Side-chain changes in a minibinder against TatB

An arginine stood out on one helix of the target site, beside a hydrophobic patch of methionine, valine, proline and leucine. The target was the preprotein translocase subunit TatB from Candidatus Portnoybacteria, possibly a single domain of it, and the binder was an 84-residue minibinder. All structures and effects on binding described here were computed, not measured.

Target sequence: MPKNHVDTRGLPCPEPVLRVMEKIRTADDLAEIVVLVDANREGPKENTKRTAAALGWQAKSISVEEEKEEEEYFKIVFEKIKPE

Starting binder: QIYTVESISLEKKEEILKIFSGNAEAIKLMVFMFDQLEKSKSPSIRKYIKEEIVVNIILYQSGEMNPDVDVVKRRILKAIKADQ

Predicted starting complex, target first:
Amino acid sequence: MPKNHVDTRGLPCPEPVLRVMEKIRTADDLAEIVVLVDANREGPKENTKRTAAALGWQAKSISVEEEKEEEEYFKIVFEKIKPE
Amino acid sequence: QIYTVESISLEKKEEILKIFSGNAEAIKLMVFMFDQLEKSKSPSIRKYIKEEIVVNIILYQSGEMNPDVDVVKRRILKAIKADQ
Repeated sequence: MPKNHVDTRGLPCPEPVLRVMEKIRTADDLAEIVVLVDANREGPKENTKRTAAALGWQAKSISVEEEKEEEEYFKIVFEKIKPE
Repeated sequence: QIYTVESISLEKKEEILKIFSGNAEAIKLMVFMFDQLEKSKSPSIRKYIKEEIVVNIILYQSGEMNPDVDVVKRRILKAIKADQ
């Protein structure tokens, strides 16, 4: 898994939020963070977006991804909110 | 990340505690976090505690979990110990 990725698929609440918070806390030198969340429910997508935004990271893009013969997931790319 | 927020005013603390009205465990946790924030002089620890406060508000408002006082307290105390 790339250093800037957080895979939260298959994790029960509140783990996706907690994993995103921990990644942001250790991402001092990262320009982007990529979060993978389940697409079979809306909670993880919205809650990780809210959490990242509160910690200074804005969702740059959200895409629906699919691996061969596996369930769809959201891929959310976060970037730091620029001051000013 | 908001660099201009140095402390939480009494009025703001009261506003935050109202969010958790009727949940004695959540109120105790928030009071603990306010107390640790006021005691801490380390900028990194103060930032860490502010993040815990915000994330716990988000989790509570979203219905994902009630704050687990022991887990959050241990996480904060561990961060303080690591900073010493």

That arginine, Arg25, met the binder's Tyr48, Glu51 and Glu52, all on helix 3. Further along this helix, Val55 and Leu59 covered the hydrophobic patch, while Ile58 and Gln61 reached target Arg50. Each mutant was made from, and compared with, the best design so far, called the incumbent.

The first mutant was I2N/V5A/Y48F/V71A. Of these binder residues only Tyr48 steadily touched the target, lying against Arg25 and hydrogen bonding to it through both backbone and side chain. The model said the changes strengthened the interface, and the mutant became the incumbent. Phe48 kept the packing and the backbone bond, so the hydroxyl appeared dispensable, but the contacts did not explain the gain.

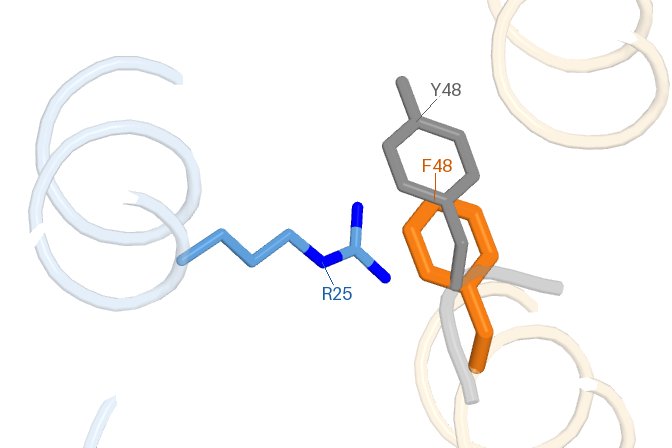
Y48F beside target Arg25, with the old side chain in gray, the new one in orange and the target in blue. Each close-up shows one of several predicted models, with close polar atoms joined by dashes; the text counts only contacts that most of the models share.

E51L/R75H replaced the binder's Glu51, which formed a salt bridge with target Arg25 and touched Leu55, and its Arg75 on helix 4, a positive charge near that same arginine. This variant was predicted to bind far less tightly than the incumbent and was dropped. It could not be placed reliably on the target. Losing the salt bridge may have outweighed any relief from repulsion, though neither change was tested alone.

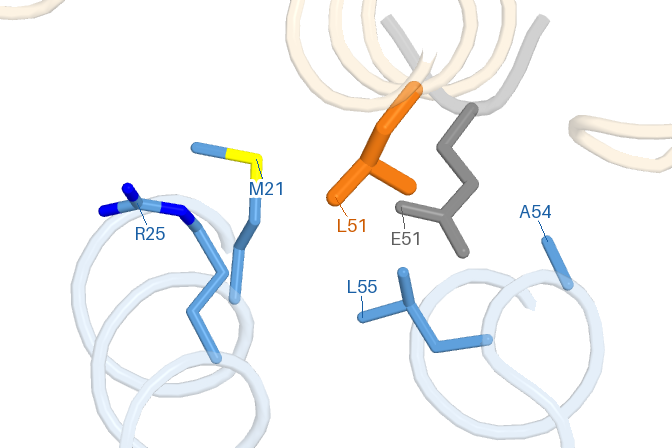
E51L with target Met21, Arg25, Ala54 and Leu55.

In E52W/I58Q, the binder gave up Glu52, also paired with target Arg25, and Ile58, which rested against target Arg50. Compared with the incumbent, it showed a large loss of computed affinity and was set aside. No dependable bound structure emerged. Removing a charge pair and making a nonpolar contact polar could each have contributed.

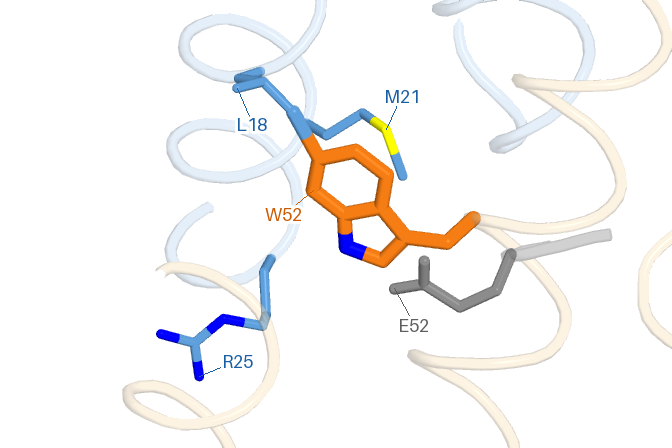
E52W with target Leu18, Met21 and Arg25.

F48E/I58Q combined the same change at Ile58 with replacement of the ring lying against target Arg25. With these changes the design became a weaker binder in the prediction, so the incumbent stayed. Its placement was uncertain, but an added acid near Arg25 apparently could not make up for the hydrophobic side chains removed.

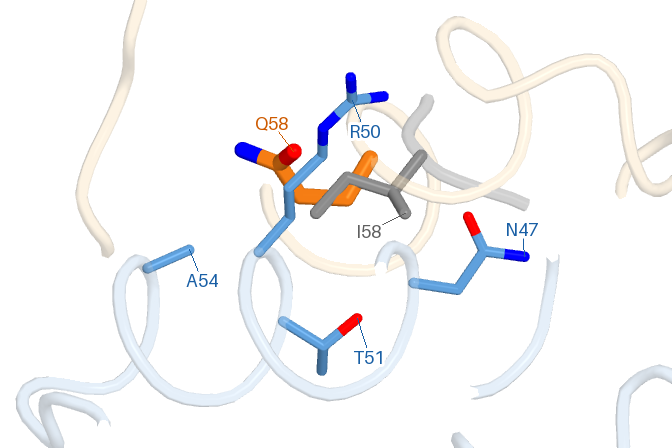
I58Q with target Asn47, Arg50, Thr51 and Ala54.

E51S/E52R changed both glutamates that paired with target Arg25. It sharply reduced predicted binding and was not kept. The model settled on no clear arrangement, plausibly because Arg25 had lost its acidic partners and would face another arginine.

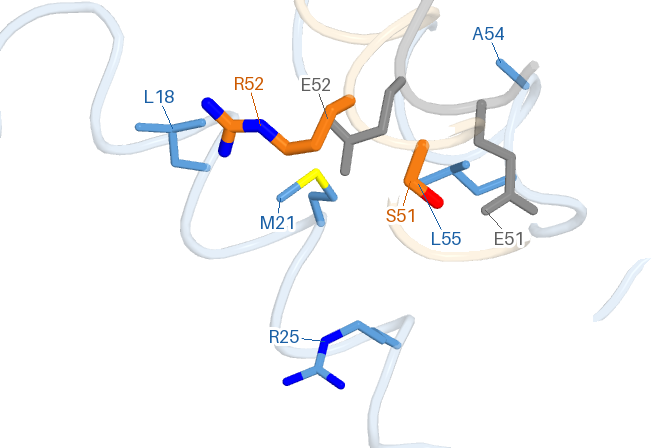
E51S/E52R with target Leu18, Met21, Arg25, Ala54 and Leu55.

F32W/Q61E altered Phe32 on binder helix 2, which had no steady target contact, and Gln61, which hydrogen bonded to target Arg50. The modelled interface grew stronger, and this mutant became the incumbent. Glu61 formed a salt bridge with Arg50, while binder Val54 and Ile58 gained packing against target Ala54 and Asn47, respectively. The charge pair or the added packing may have helped, but neither change could be credited separately.

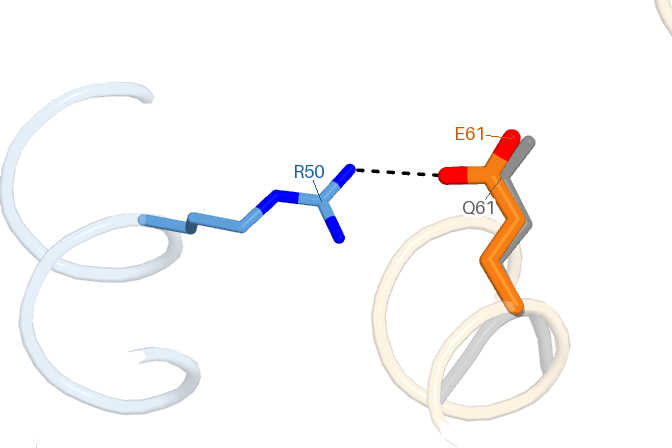
Q61E beside target Arg50.

E38K reversed the charge of Glu38, a residue on binder helix 2 with no lasting target contact. The variant was predicted to bind far more tightly and took over as the incumbent. Lys38 made no steady contact either, but binder Thr4 now lay against target Ala54, and binder Ala5 formed a backbone-to-backbone hydrogen bond with it. Binder Ile58 shifted from target Asn47 to Thr51, and binder Ser62 lost a hydrogen bond to Asn47. The benefit was presumably indirect, perhaps through overall charge or the seating of the binder.

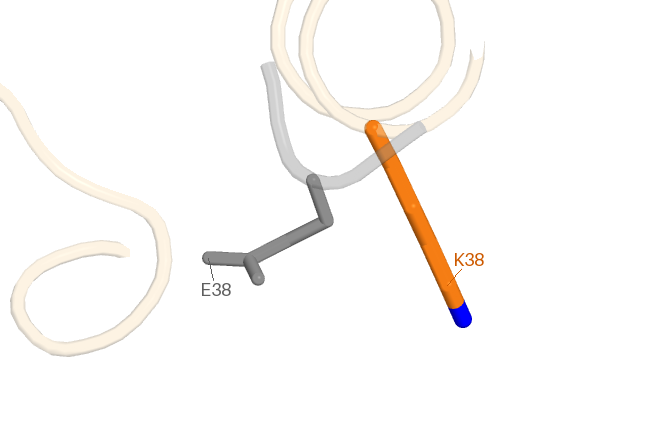
E38K, with no target residue near enough to be drawn.

E64D shortened Glu64, a binder loop residue touching target Cys13. Relative to the incumbent, computed affinity was about unchanged, and the change was not adopted. Asp64 had no steady contact, suggesting that the touch on Cys13 was worth little.

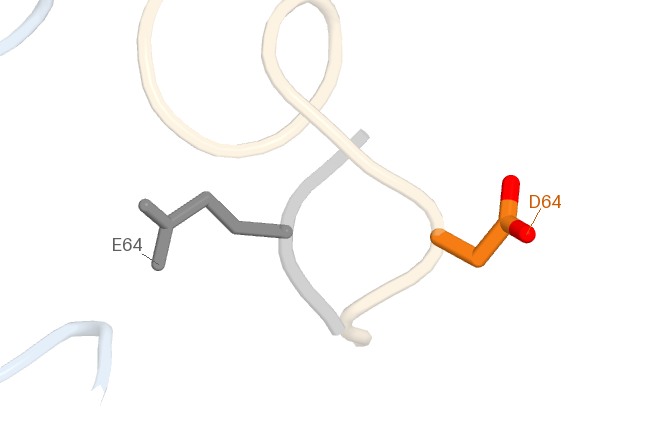
E64D, with the old binder laid onto the new pose and no target residue near enough to be drawn.

A5V/F48Y/E61K/E64D changed the binder's partners of target Ala54, Arg25, Arg50 and Cys13, in that order. The design became neither a tighter nor a weaker binder in the model, and the incumbent stood. Val5 kept its backbone bond and reached target Leu55, which binder Glu51 left. Binder Tyr48 and Ser62 added hydrogen bonds to target Arg25 and Asn47, while Lys61 and Asp64 made no steady contact. The salt bridge to Arg50 seemed either dispensable or offset by these additions.

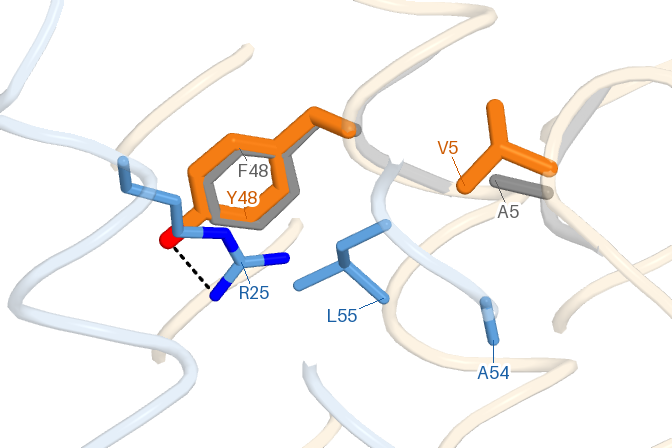
A5V and F48Y with target Arg25, Ala54 and Leu55.

A5V/F48Y/E52F/E61K repeated three of those changes and replaced Glu52, which lay against target Met21 and bridged to Arg25. This set greatly reduced expected binding and was discarded. Phe52 settled against target Leu18 and Met21, Tyr48 hydrogen bonded to target Glu22, and binder Glu51 lost its own salt bridge. Contacts around target Ala54 also faded. Comparison with the previous mutant pointed to E52F, whose nonpolar packing apparently could not replace the charge pair.

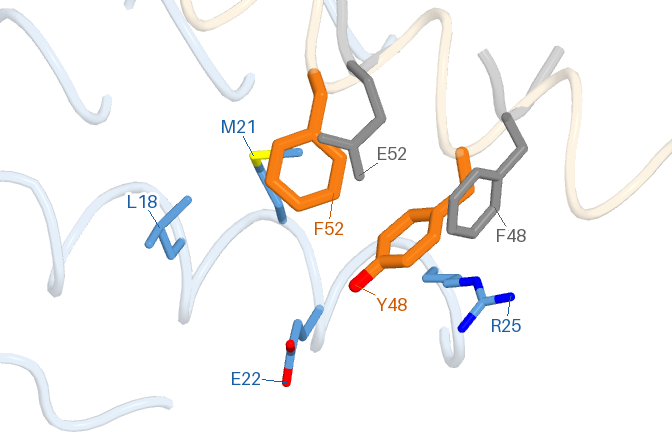
E52F and F48Y with target Leu18, Met21, Glu22 and Arg25.

E52L/E64D exchanged the same partner of target Arg25 for leucine and shortened the loop residue on target Cys13. The model indicated a much weaker interface, and the incumbent remained. Leu52 touched only target Met21, and binder Phe48 lost its backbone bond to Arg25, although Asp64 contacted target Cys13 and Asn47. Since E64D alone had been neutral, losing the acid at position 52 was the likely cause.

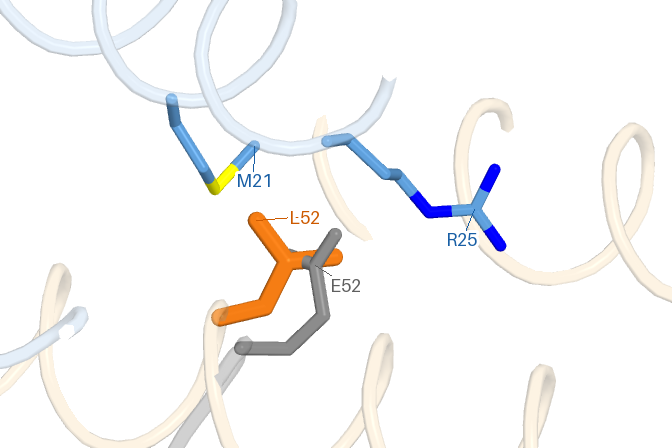
E52L with target Met21 and Arg25.

V54Y/V55Y/I58Q/L59I rebuilt the nonpolar face of binder helix 3. Val54 had touched target Ala54, Val55 target Met21, Ile58 target Arg50 and Thr51, and Leu59 target Pro14 and Val17. The variant was predicted to bind far less tightly and was rejected. Its position on the target was unresolved. The tyrosines may have been too bulky, or the glutamine too polar, for this closely fitted surface.

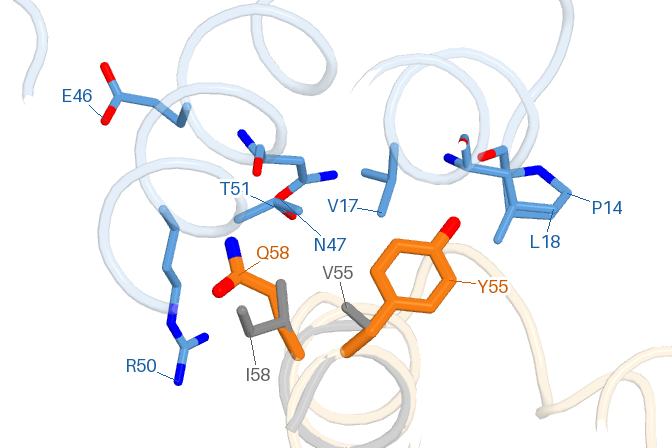
I58Q and V55Y laid onto the earlier design's pose, with target residues including Pro14, Val17, Leu18, Arg50 and Thr51.

S62T/E64S changed binder Ser62, which only grazed target Asn47, and Glu64 on target Cys13. Against the incumbent it showed essentially no change in predicted affinity and was not carried forward. Thr62 packed against Asn47 and binder Val55 reached target Leu55, while Ser64 merely brushed target Cys13 and Pro14. This edge of the interface appeared tolerant of small polar residues.

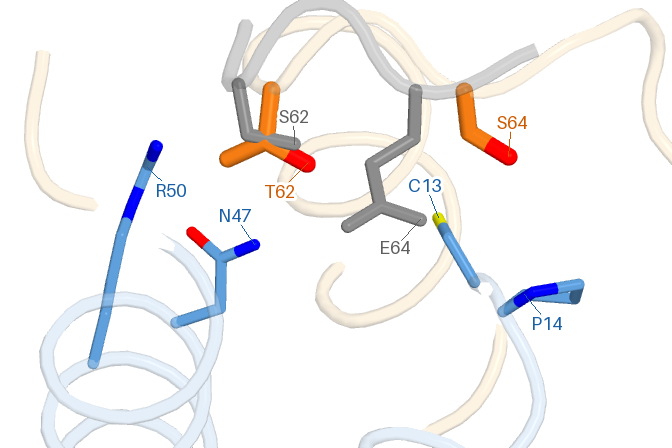
S62T/E64S with target Cys13, Pro14, Asn47 and Arg50.

E52G/E64K removed the side chain that met target Met21 and Arg25 and reversed the charge next to target Cys13. The design became a far weaker binder in the prediction and was dropped. Gly52 hardly reached Arg25, and Lys64 had no stable partner. The missing salt bridge again offered an explanation, though glycine may also have loosened the helix and the lysine could have contributed.

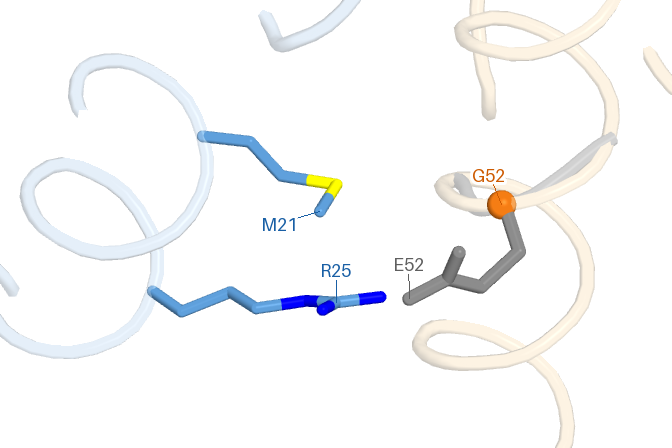
E52G with target Met21 and Arg25.

E51Y/E64I replaced the glutamate that met target Arg25 and Leu55, along with the one on target Cys13. The changes reduced modelled binding and were not kept. Ile64 still touched Cys13, and Tyr51 spread over target Met21, Ile24, Arg25 and Leu55. However, binder Glu52 lost its salt bridge and Phe48 its backbone bond, so the broader packing probably came at the cost of the polar network around Arg25.

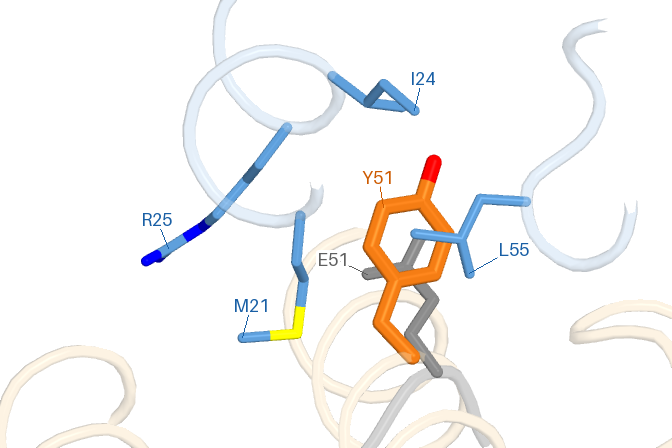
E51Y with target Met21, Ile24, Arg25 and Leu55.

T4Y/F48Y enlarged binder Thr4, a loop residue resting on target Ala54, and restored the hydroxyl to the ring against target Arg25. The model said this greatly weakened the interface, and the incumbent was retained. Tyr4 hydrogen bonded to the Ala54 backbone and Tyr48 to Arg25, but binder Ala5 lost its backbone bond, Glu52 came off target Met21, and Ile58 off target Thr51. Tyr48 had been tolerated in another combination, so the bulk of Tyr4 was the likelier cause.

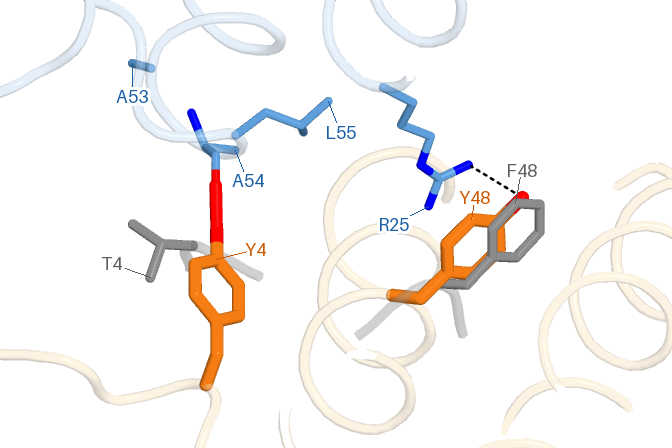
T4Y/F48Y with target Arg25, Ala53, Ala54 and Leu55.

The best design overall carried I2N/V5A/F32W/E38K/Y48F/Q61E/V71A. It was predicted to bind far better than the starting binder, and its interface was modelled with confidence.

Final binder: QNYTAESISLEKKEEILKIFSGNAEAIKLMVWMFDQLKKSKSPSIRKFIKEEIVVNIILYESGEMNPDVDAVKRRILKAIKADQ

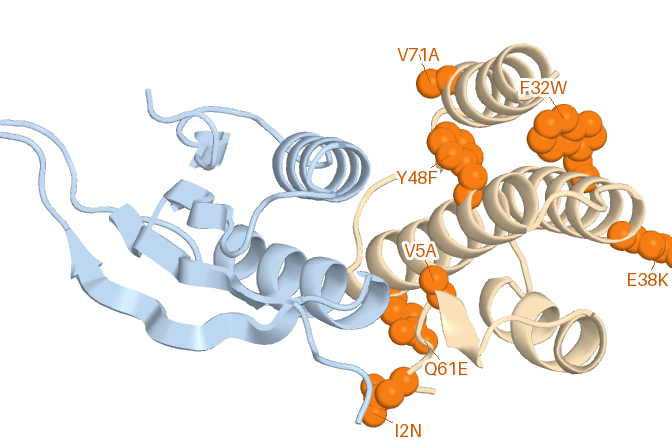
The final complex, with the target in pale blue, the binder in pale orange and the side chains that differ from the start as orange spheres.

The predictions favored a binder that held target Arg25 with glutamates at positions 51 and 52 and an aromatic ring at 48. Every mutant lacking either glutamate fared worse, although each carried other changes too. The favored helix continued with aliphatic residues at 54, 55, 58 and 59, covering target Ala54, Met21, Arg50, Thr51, Pro14 and Val17, while compact residues at 4 and 5 let the binder's loop meet Ala54. Lysine was preferred to glutamate at 38, despite making no steady contact. Glutamate at 61 suited target Arg50 without appearing essential, and positions 62 and 64 accepted small polar replacements. The predictions argued against trading the acids around Arg25 for hydrophobic or positive residues, and against combinations that put tyrosine at 4, 54 or 55 or glutamine at 58.